The starting design is a 121-residue nanobody modelled against a type II toxin-antitoxin system RelE/ParE family toxin from Micrococcales. Nothing here is measured in a lab: the structures and the effect of each edit are computed predictions.

Target sequence, possibly one domain of the protein: MTTNQNWDVQVLPTAAKTMKKLDPQVLRRIRKDINQLRTVEEPWKACKALSGPLAGYWRRRVGDYRLIMYFERNQLVIVLTDVGHRSSIYS

Starting nanobody: DVQLQESGGGSVQAGGSLTLSCTASGLSFSVYNMGWYRQAPGKERELIATISFNGYTEYKDSVQGRFIITRDNTGDNTKSTVTLQMNRLKPEDTAVYYCNTLDIPDMKQTWGQGTRVTVSS

Modelled complex:
């Protein structure tokens, strides 16, 4: 059961450019996953917190793709910073 | 394109304090992290402090509680300054300290030339 949250999603220009080039079925799957994440009260708990050089960012997997994001918690905004294939972005 | 300028290194007695500064210029409109690394003679370069684009910080255990990284929020996104306040310095903190930027989307790193810190017992 999802919560009553409805986080705003902002997609930064670099991530948006990548998403425009994705196969339509992959993009649909990513958008569906993001829409699910928007309903979670604490979406960072459904993502992997990154550390070291990537401290302050979270990762979420969708098939062979990884989403990198951070949260503006006071404003209830998920900021999608990057989208990439698992072989070319973060391990 | 990205240029890093470190300053603030020098010599200090054990127990003393130093403040390092790093100004990054030529930044694009990307999202980036900044950090401090250090390298003692004969050792590998190690990450000691990170500050994210929106201000989240993380420290290596050996400096936690003694070092404080902060970021200047003034100006546009083409220039950024971070500082590392180093308190209760120990001889084992002696190293060359490097500022670093990491552009998050492409994982591109840029390094400063380093500033030497020497802590005498």
């Amino acid at each position: 059961m999802t919560t009553n949250q409805n986080w705003d999603v902002q997609v930064l220009p670099t991530a948006a450019k990548t998403m425009k080039k994705l196969d339509p079925q992959v993009l649909r799957r990513i958008r569906k996953d993001i829409n699910q994440l928007r309903t979670v009260e604490e979406p960072w708990k459904a993502c992997k917190a990154l550390s070291g050089p990537l401290a302050g960012y979270w990762r979420r997997r969708v098939g062979d793709y990884r989403l990198i994001m951070y949260f503006e918690r006071n404003q209830l905004v998920i900021v999608l910073t990057d989208v990439g294939h698992r072989s070319s972005i973060y391990s | 394109d990205v240029q890093l300028q470190e300053s603030g290194g020098g010599s200090v007695q054990a127990g003393g304090s130093l403040t390092l500064s790093c100004t990054a210029s030529g930044l694009s409109f990307s999202v980036y992290n900044m950090g401090w690394y250090r390298q003692a003679p004969g050792k590998e370069r190690e990450l000691i402090a990170t500050i994210s684009f929106n201000g989240y910080t993380e420290y290596k255990d050996s400096v936690q509680g003694r070092f404080i990284i902060t970021r200047d929020n003034t100006g546009d996104n083409t220039k950024s300054t971070v500082t590392l306040q180093m308190n209760r310095l120990k001889p084992e903190d002696t190293a060359v300290y490097y500022c670093n930027t990491l552009d998050i989307p492409d994982m591109k790193q840029t390094w400063g030339q380093g500033t030497r810190v020497t802590v005498s017992s």

Numbering is sequential along each chain, not by an antibody scheme, and all edits are to the binder. The nanobody sits over the target loop running from Ser51 to Tyr57. From CDR1, Val31 rests on target Leu12 and Tyr57, while Asn33 hydrogen-bonds to Tyr57 and the loop's backbone. Framework Leu47 covers target Gly52 and Pro53. In CDR2, Thr50 and Glu58 both hydrogen-bond to the backbone of target Gly52, and Tyr56 lies against target Ala55 and Gly56. CDR3 adds nonpolar contacts through Leu102, Ile104, Pro105 and Met107, which between them reach target Thr14, Pro53, Leu54, Tyr57 and Tyr90.

The first variant pairs Phe53 to His with Tyr56 to Phe, both in CDR2, and ranks better than the start. Phe53 only grazes target Tyr57 and Tyr70, whereas histidine packs against both and hydrogen-bonds to them. Phe56 covers target Ala55 and Gly56 just as the tyrosine does. A small ring with polar nitrogens plausibly suits two tyrosine hydroxyls, but the edits arrive together, so neither can take the credit alone. Both are kept, and this becomes the working design.

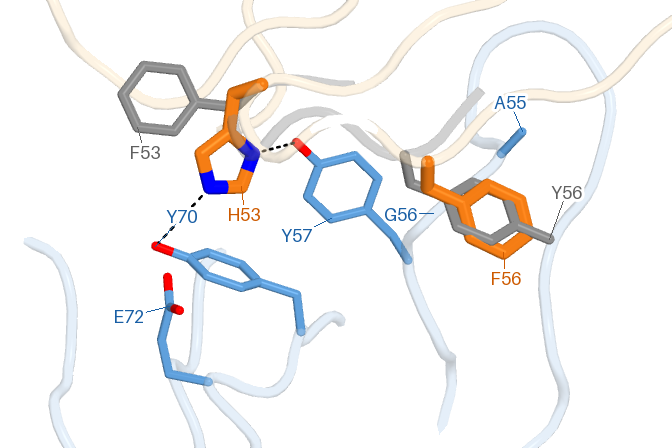
Phe53 to His and Tyr56 to Phe, with old side chains in gray, new ones in orange, and target Ala55, Gly56, Tyr57, Tyr70 and Glu72 in blue. These views use one predicted model apiece and draw its polar contacts as dashes; a bond that most other predictions lack is treated as absent in the text.

Phe56 to Tyr, together with Met107 to Val in CDR3, ranks far worse. In the working design, Phe56 covers target Ala55 and Gly56, and Met107 touches target Leu54. The variant has no reliable placement on the target. Since the starting design accommodates Tyr56, the short, branched valine is the likelier cause, though it is not tested alone. Neither edit is kept.

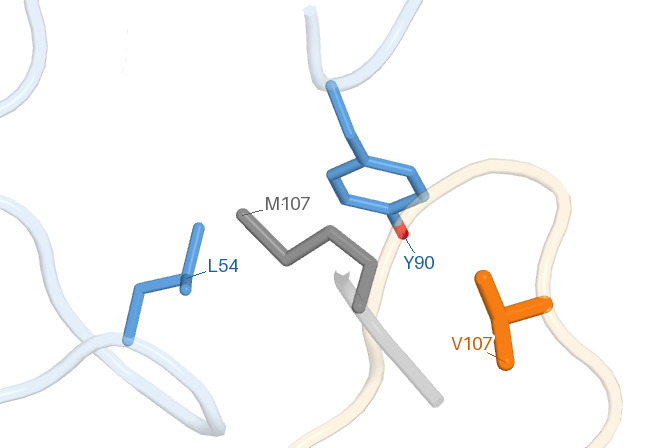
Met107 to Val, overlaid on the working design's pose, with target Leu54 and Tyr90.

Combining Asn54 to Phe in CDR2 with Ile104 to Trp in CDR3 is predicted to diminish binding sharply. Asn54 only brushes target Tyr70 and Phe71, and Ile104 leans on target Tyr57. With two large aromatics in their place, the complex becomes uncertain. Either ring might crowd the interface, and both edits are dropped.

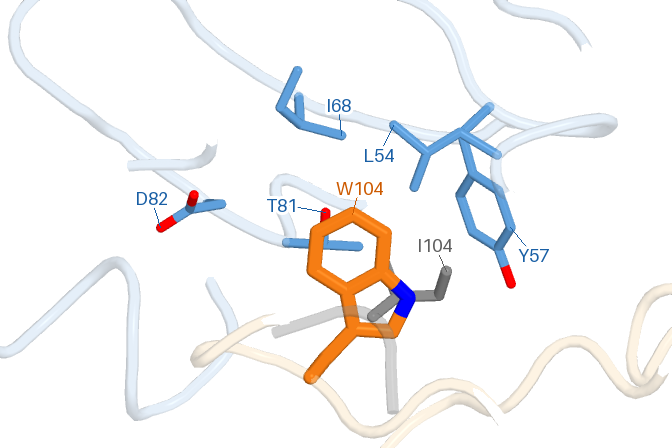
Ile104 to Trp, overlaid on the working design's pose, with target Leu54, Tyr57, Ile68, Thr81 and Asp82.

Met107 to Arg is predicted to boost binding. Where methionine touches only target Leu54, arginine forms a salt bridge with target Asp82, hydrogen-bonds to the backbone of Ser88 and packs against Ile89 and Tyr90. Its own backbone also bonds to that tyrosine. Nearby, the binder's Ile104 gains a backbone hydrogen bond to target Tyr90, and its Asp106 gains a hydrogen bond to target Thr14. A long side chain with a positive tip appears well matched to this site, lying along the target's C-terminal residues while reaching an acid. Arg107 joins the working design.

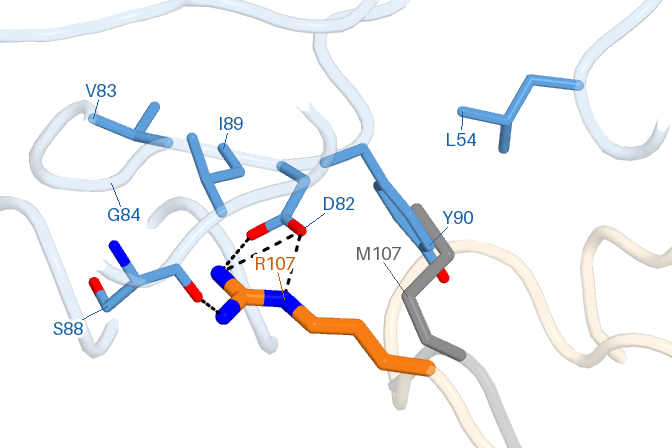
Met107 to Arg, with target Leu54, Asp82, Ser88, Ile89 and Tyr90.

With Arg107 to Leu, the variant ranks worse. Leucine still lies against target Tyr90 but gives up the salt bridge, the hydrogen bonds and the contact with target Ile89. The bond from binder Asp106 to target Thr14 goes too. Nonpolar packing seems enough to hold the pose, but not to replace arginine's polar contacts, so arginine stays.

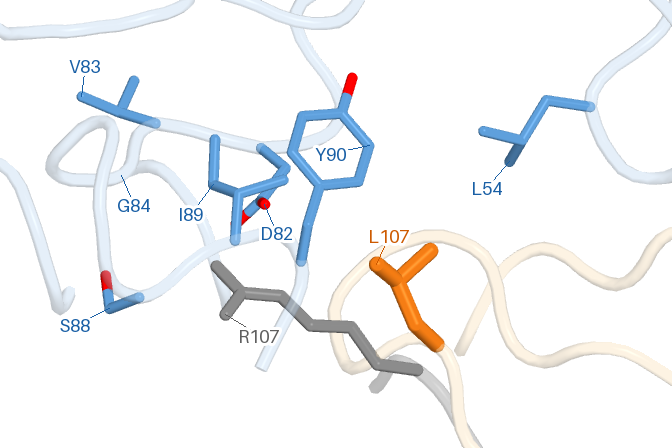
Arg107 to Leu, with target Asp82, Ser88, Ile89 and Tyr90.

Phe56 to Pro ranks far below the working design. The aromatic ring covers target Ala55 and Gly56, small residues that let a flat side chain come close. With proline, no dependable pose emerges. It offers much less surface and restricts the backbone, which may distort CDR2. The edit is discarded.

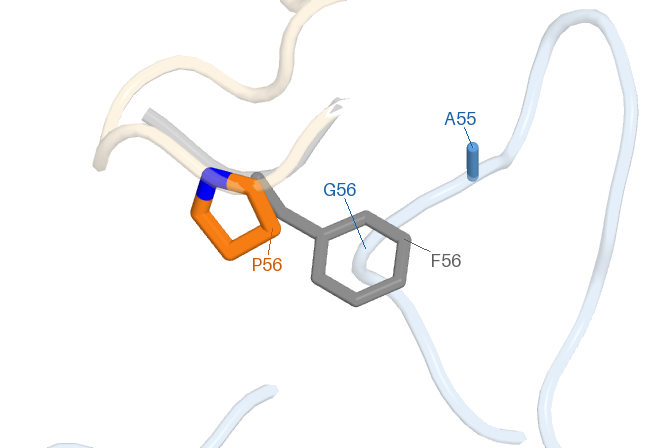
Phe56 to Pro, overlaid on the working design's pose, with target Ala55 and Gly56.

Arg107 to Glu is predicted to diminish binding greatly. The charge that pairs with target Asp82 is reversed, and the binder no longer docks convincingly. Repulsion between the two acids would explain why glutamate fares worse than neutral leucine or methionine. Arg107 is retained.

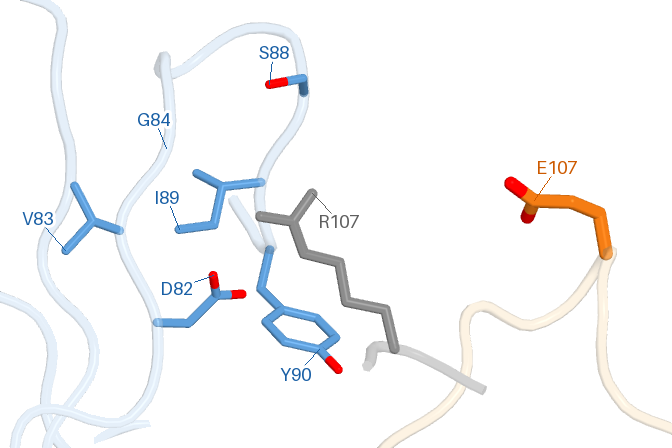
Arg107 to Glu, overlaid on the working design's pose, with target Asp82, Ser88, Ile89 and Tyr90.

Leu102 to Gly, in CDR3, ranks much worse. Leucine rests on target Pro53, and without its side chain the pose is unresolved. Glycine removes a nonpolar contact and adds flexibility, either of which could unsettle CDR3. The working design keeps leucine.

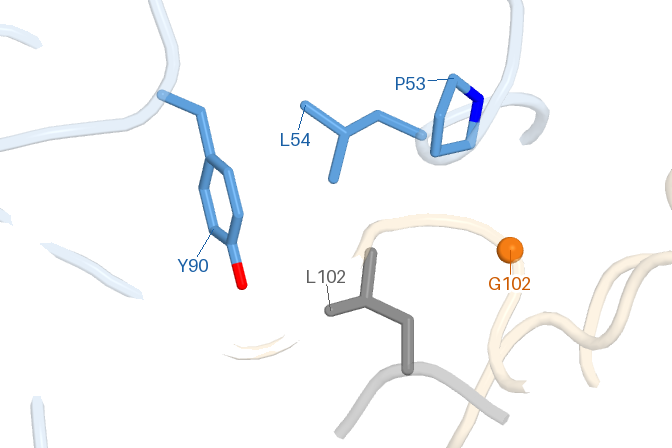
Leu102 to Gly, overlaid on the working design's pose, with target Pro53, Leu54 and Tyr90.

For His53 to Trp, the prediction is a large loss of binding. Histidine fits against target Tyr57 and Tyr70 and hydrogen-bonds to the former, while the tryptophan variant finds no convincing position. Both histidine and phenylalanine allow a pose here, so the double ring is probably too bulky. The edit is set aside.

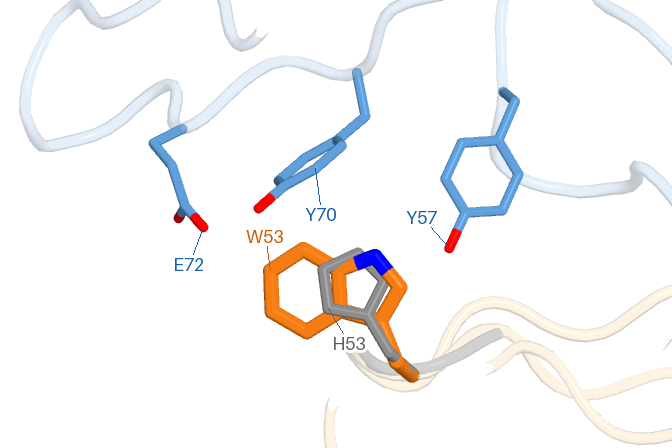
His53 to Trp, overlaid on the working design's pose, with target Tyr57, Tyr70 and Glu72.

Glu58 to Lys, in CDR2, also ranks far worse. Glutamate packs against target Ser51 and Ala55 and hydrogen-bonds to the backbone of Gly52. Lysine leaves the binder's placement in doubt. It cannot accept a hydrogen bond as a carboxylate does, which may be what this stretch of backbone needs. Glu58 remains.

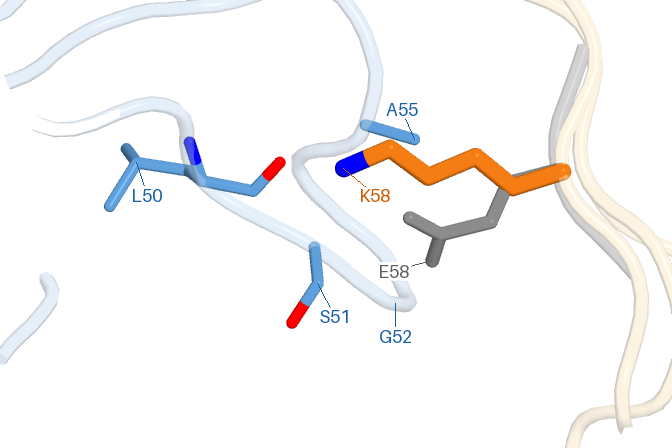
Glu58 to Lys, overlaid on the working design's pose, with target Leu50, Ser51, Gly52 and Ala55.

Two CDR2 edits, Thr50 to Glu and Phe56 to His, are together predicted to diminish binding severely. Thr50 bonds to the backbone of target Gly52 and shares target Ala55 with Phe56, but the variant yields no trustworthy complex. Glutamate may be too long and charged for such close quarters, or histidine too polar a cover. The pair cannot be separated, and neither is kept.

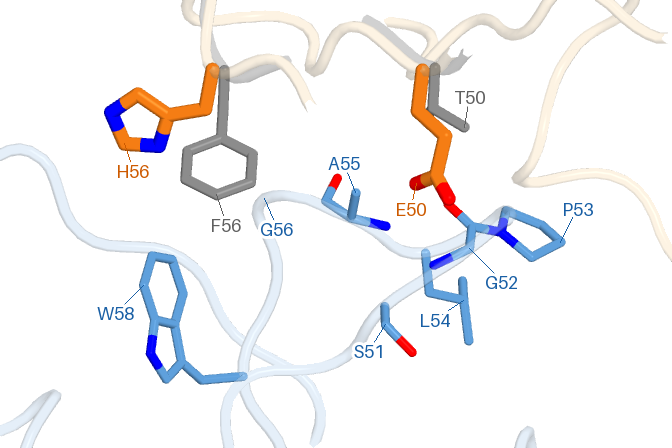
Thr50 to Glu and Phe56 to His, overlaid on the working design's pose, with target Gly52, Ala55 and Gly56.

His53 to Met ranks far worse. The ring that meets target Tyr57 and Tyr70 becomes a flexible chain, and no clear pose results. Losing a hydrogen bond is unlikely to be the whole reason, since the starting design docks with Phe53. Taken with the tryptophan result, this suggests a preference for a single flat ring. Histidine stays.

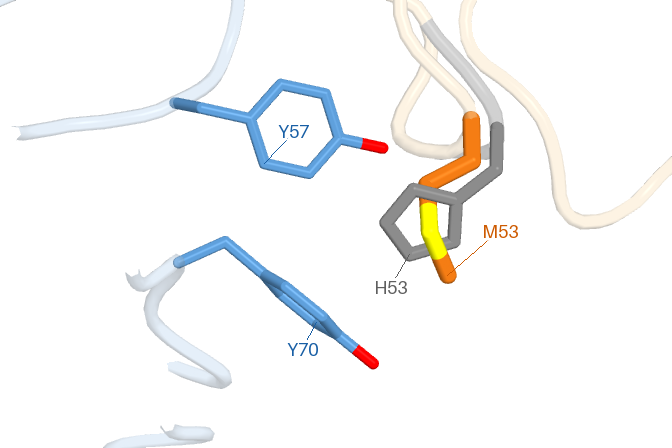
His53 to Met, overlaid on the working design's pose, with target Tyr57 and Tyr70.

Val31 to Leu, in CDR1, brings a steep drop in predicted binding. Valine nestles among target Leu12, Tyr57 and Tyr70. Leucine is just one carbon larger, yet the variant cannot be placed reliably. The site may be too snug for the extra reach, and the edit is dropped.

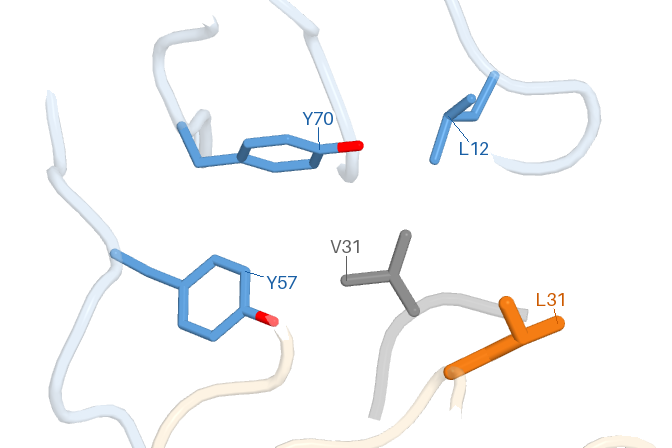
Val31 to Leu, overlaid on the working design's pose, with target Leu12, Tyr57 and Tyr70.

Ile104 to Leu ranks well below the working design, by a large margin. Isoleucine presses on target Tyr57 while its backbone bonds to target Tyr90, and the leucine variant has no settled pose. The two residues are isomers, so shape is the likely issue: branching next to the backbone may help both the packing and the conformation of CDR3. Ile104 is retained.

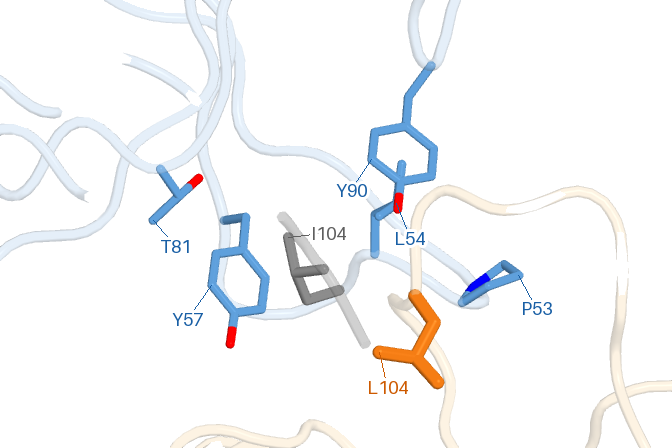
Ile104 to Leu, overlaid on the working design's pose, with target Pro53, Leu54, Tyr57, Thr81 and Tyr90.

Tyr32 to His, in CDR1, ranks better. Tyrosine only skims target Tyr57, and histidine makes no consistent contact with the target. Elsewhere, binder Leu102 gains packing against target Tyr90, while binder Asn33 loses its hydrogen bond to target Tyr57. These contacts do not readily explain the gain, which may be an indirect effect on how the loops sit. His32 enters the working design.

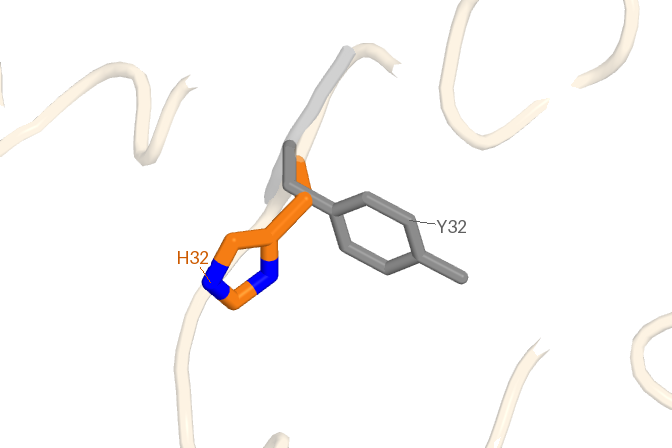
Tyr32 to His, with no target residue close enough to be drawn.

Glu58 to Ser, paired with Leu102 to His, is predicted to diminish binding substantially. Serine loses the hydrogen bond to target Gly52 and the contact with Ser51, and hardly reaches Ala55. Histidine keeps target Leu54 but lets go of Pro53 and Tyr90. Binder Thr50 also loses its hold on target Gly52 and Ala55, and binder Asp103 loses a backbone hydrogen bond to target Tyr90. A new contact between binder Ser52 and target Tyr57 apparently cannot compensate. Either edit could be responsible, and both are discarded.

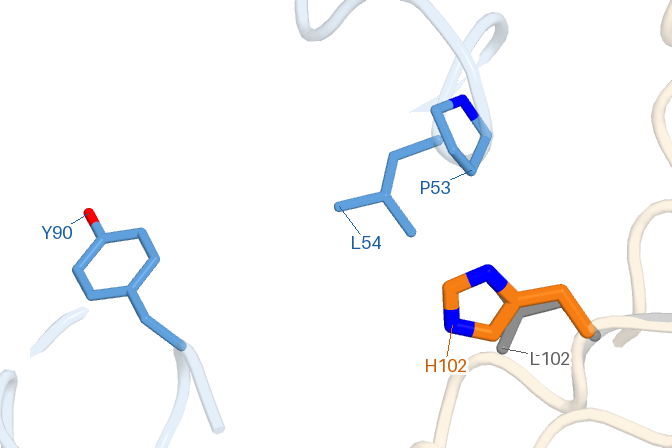
Leu102 to His, with target Pro53, Leu54 and Tyr90.

The best design overall carries Tyr32 to His, Phe53 to His, Tyr56 to Phe and Met107 to Arg. It ranks far better than the start, and its interface is predicted with confidence.

Final nanobody: DVQLQESGGGSVQAGGSLTLSCTASGLSFSVHNMGWYRQAPGKERELIATISHNGFTEYKDSVQGRFIITRDNTGDNTKSTVTLQMNRLKPEDTAVYYCNTLDIPDRKQTWGQGTRVTVSS

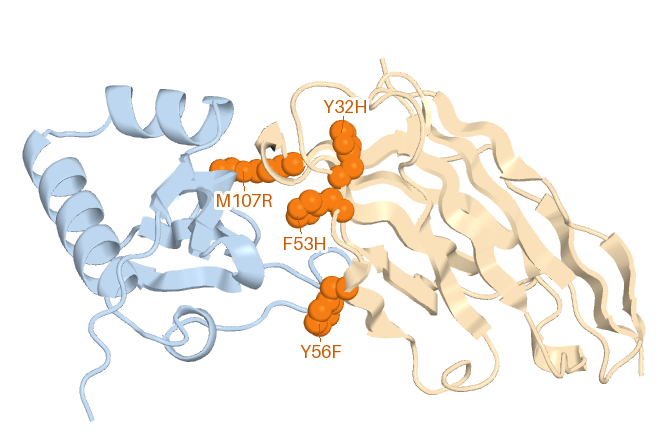
The whole final complex, with the target in pale blue, the binder in pale orange and the side chains that differ from the start as orange spheres.

Against this target, the predictions favor a binder that grips the loop from Ser51 to Tyr57 and also reaches the C-terminal residues. On the binder, Asn33, Thr50 and Glu58 supply hydrogen bonds to that loop's backbone, Leu47 and Leu102 cover its proline with nonpolar side chains, and an aromatic ring at position 56 lies over its alanine and glycine. Around target Tyr57, the favored side chains are closely fitted: valine at binder position 31, histidine at 53 and isoleucine at 104. Binder position 107 does best with arginine, long and positive, pairing with target Asp82 and lying along Ile89 and Tyr90. Histidine is preferred to tyrosine at binder position 32, without a direct contact.

The predictions disfavor reversing the binder's charge at 58 or 107, putting proline at 56 or glycine at 102, and replacing the ring at 53 with a larger ring or a flexible chain. Even a conservative-looking leucine at 31 or 104 is best avoided.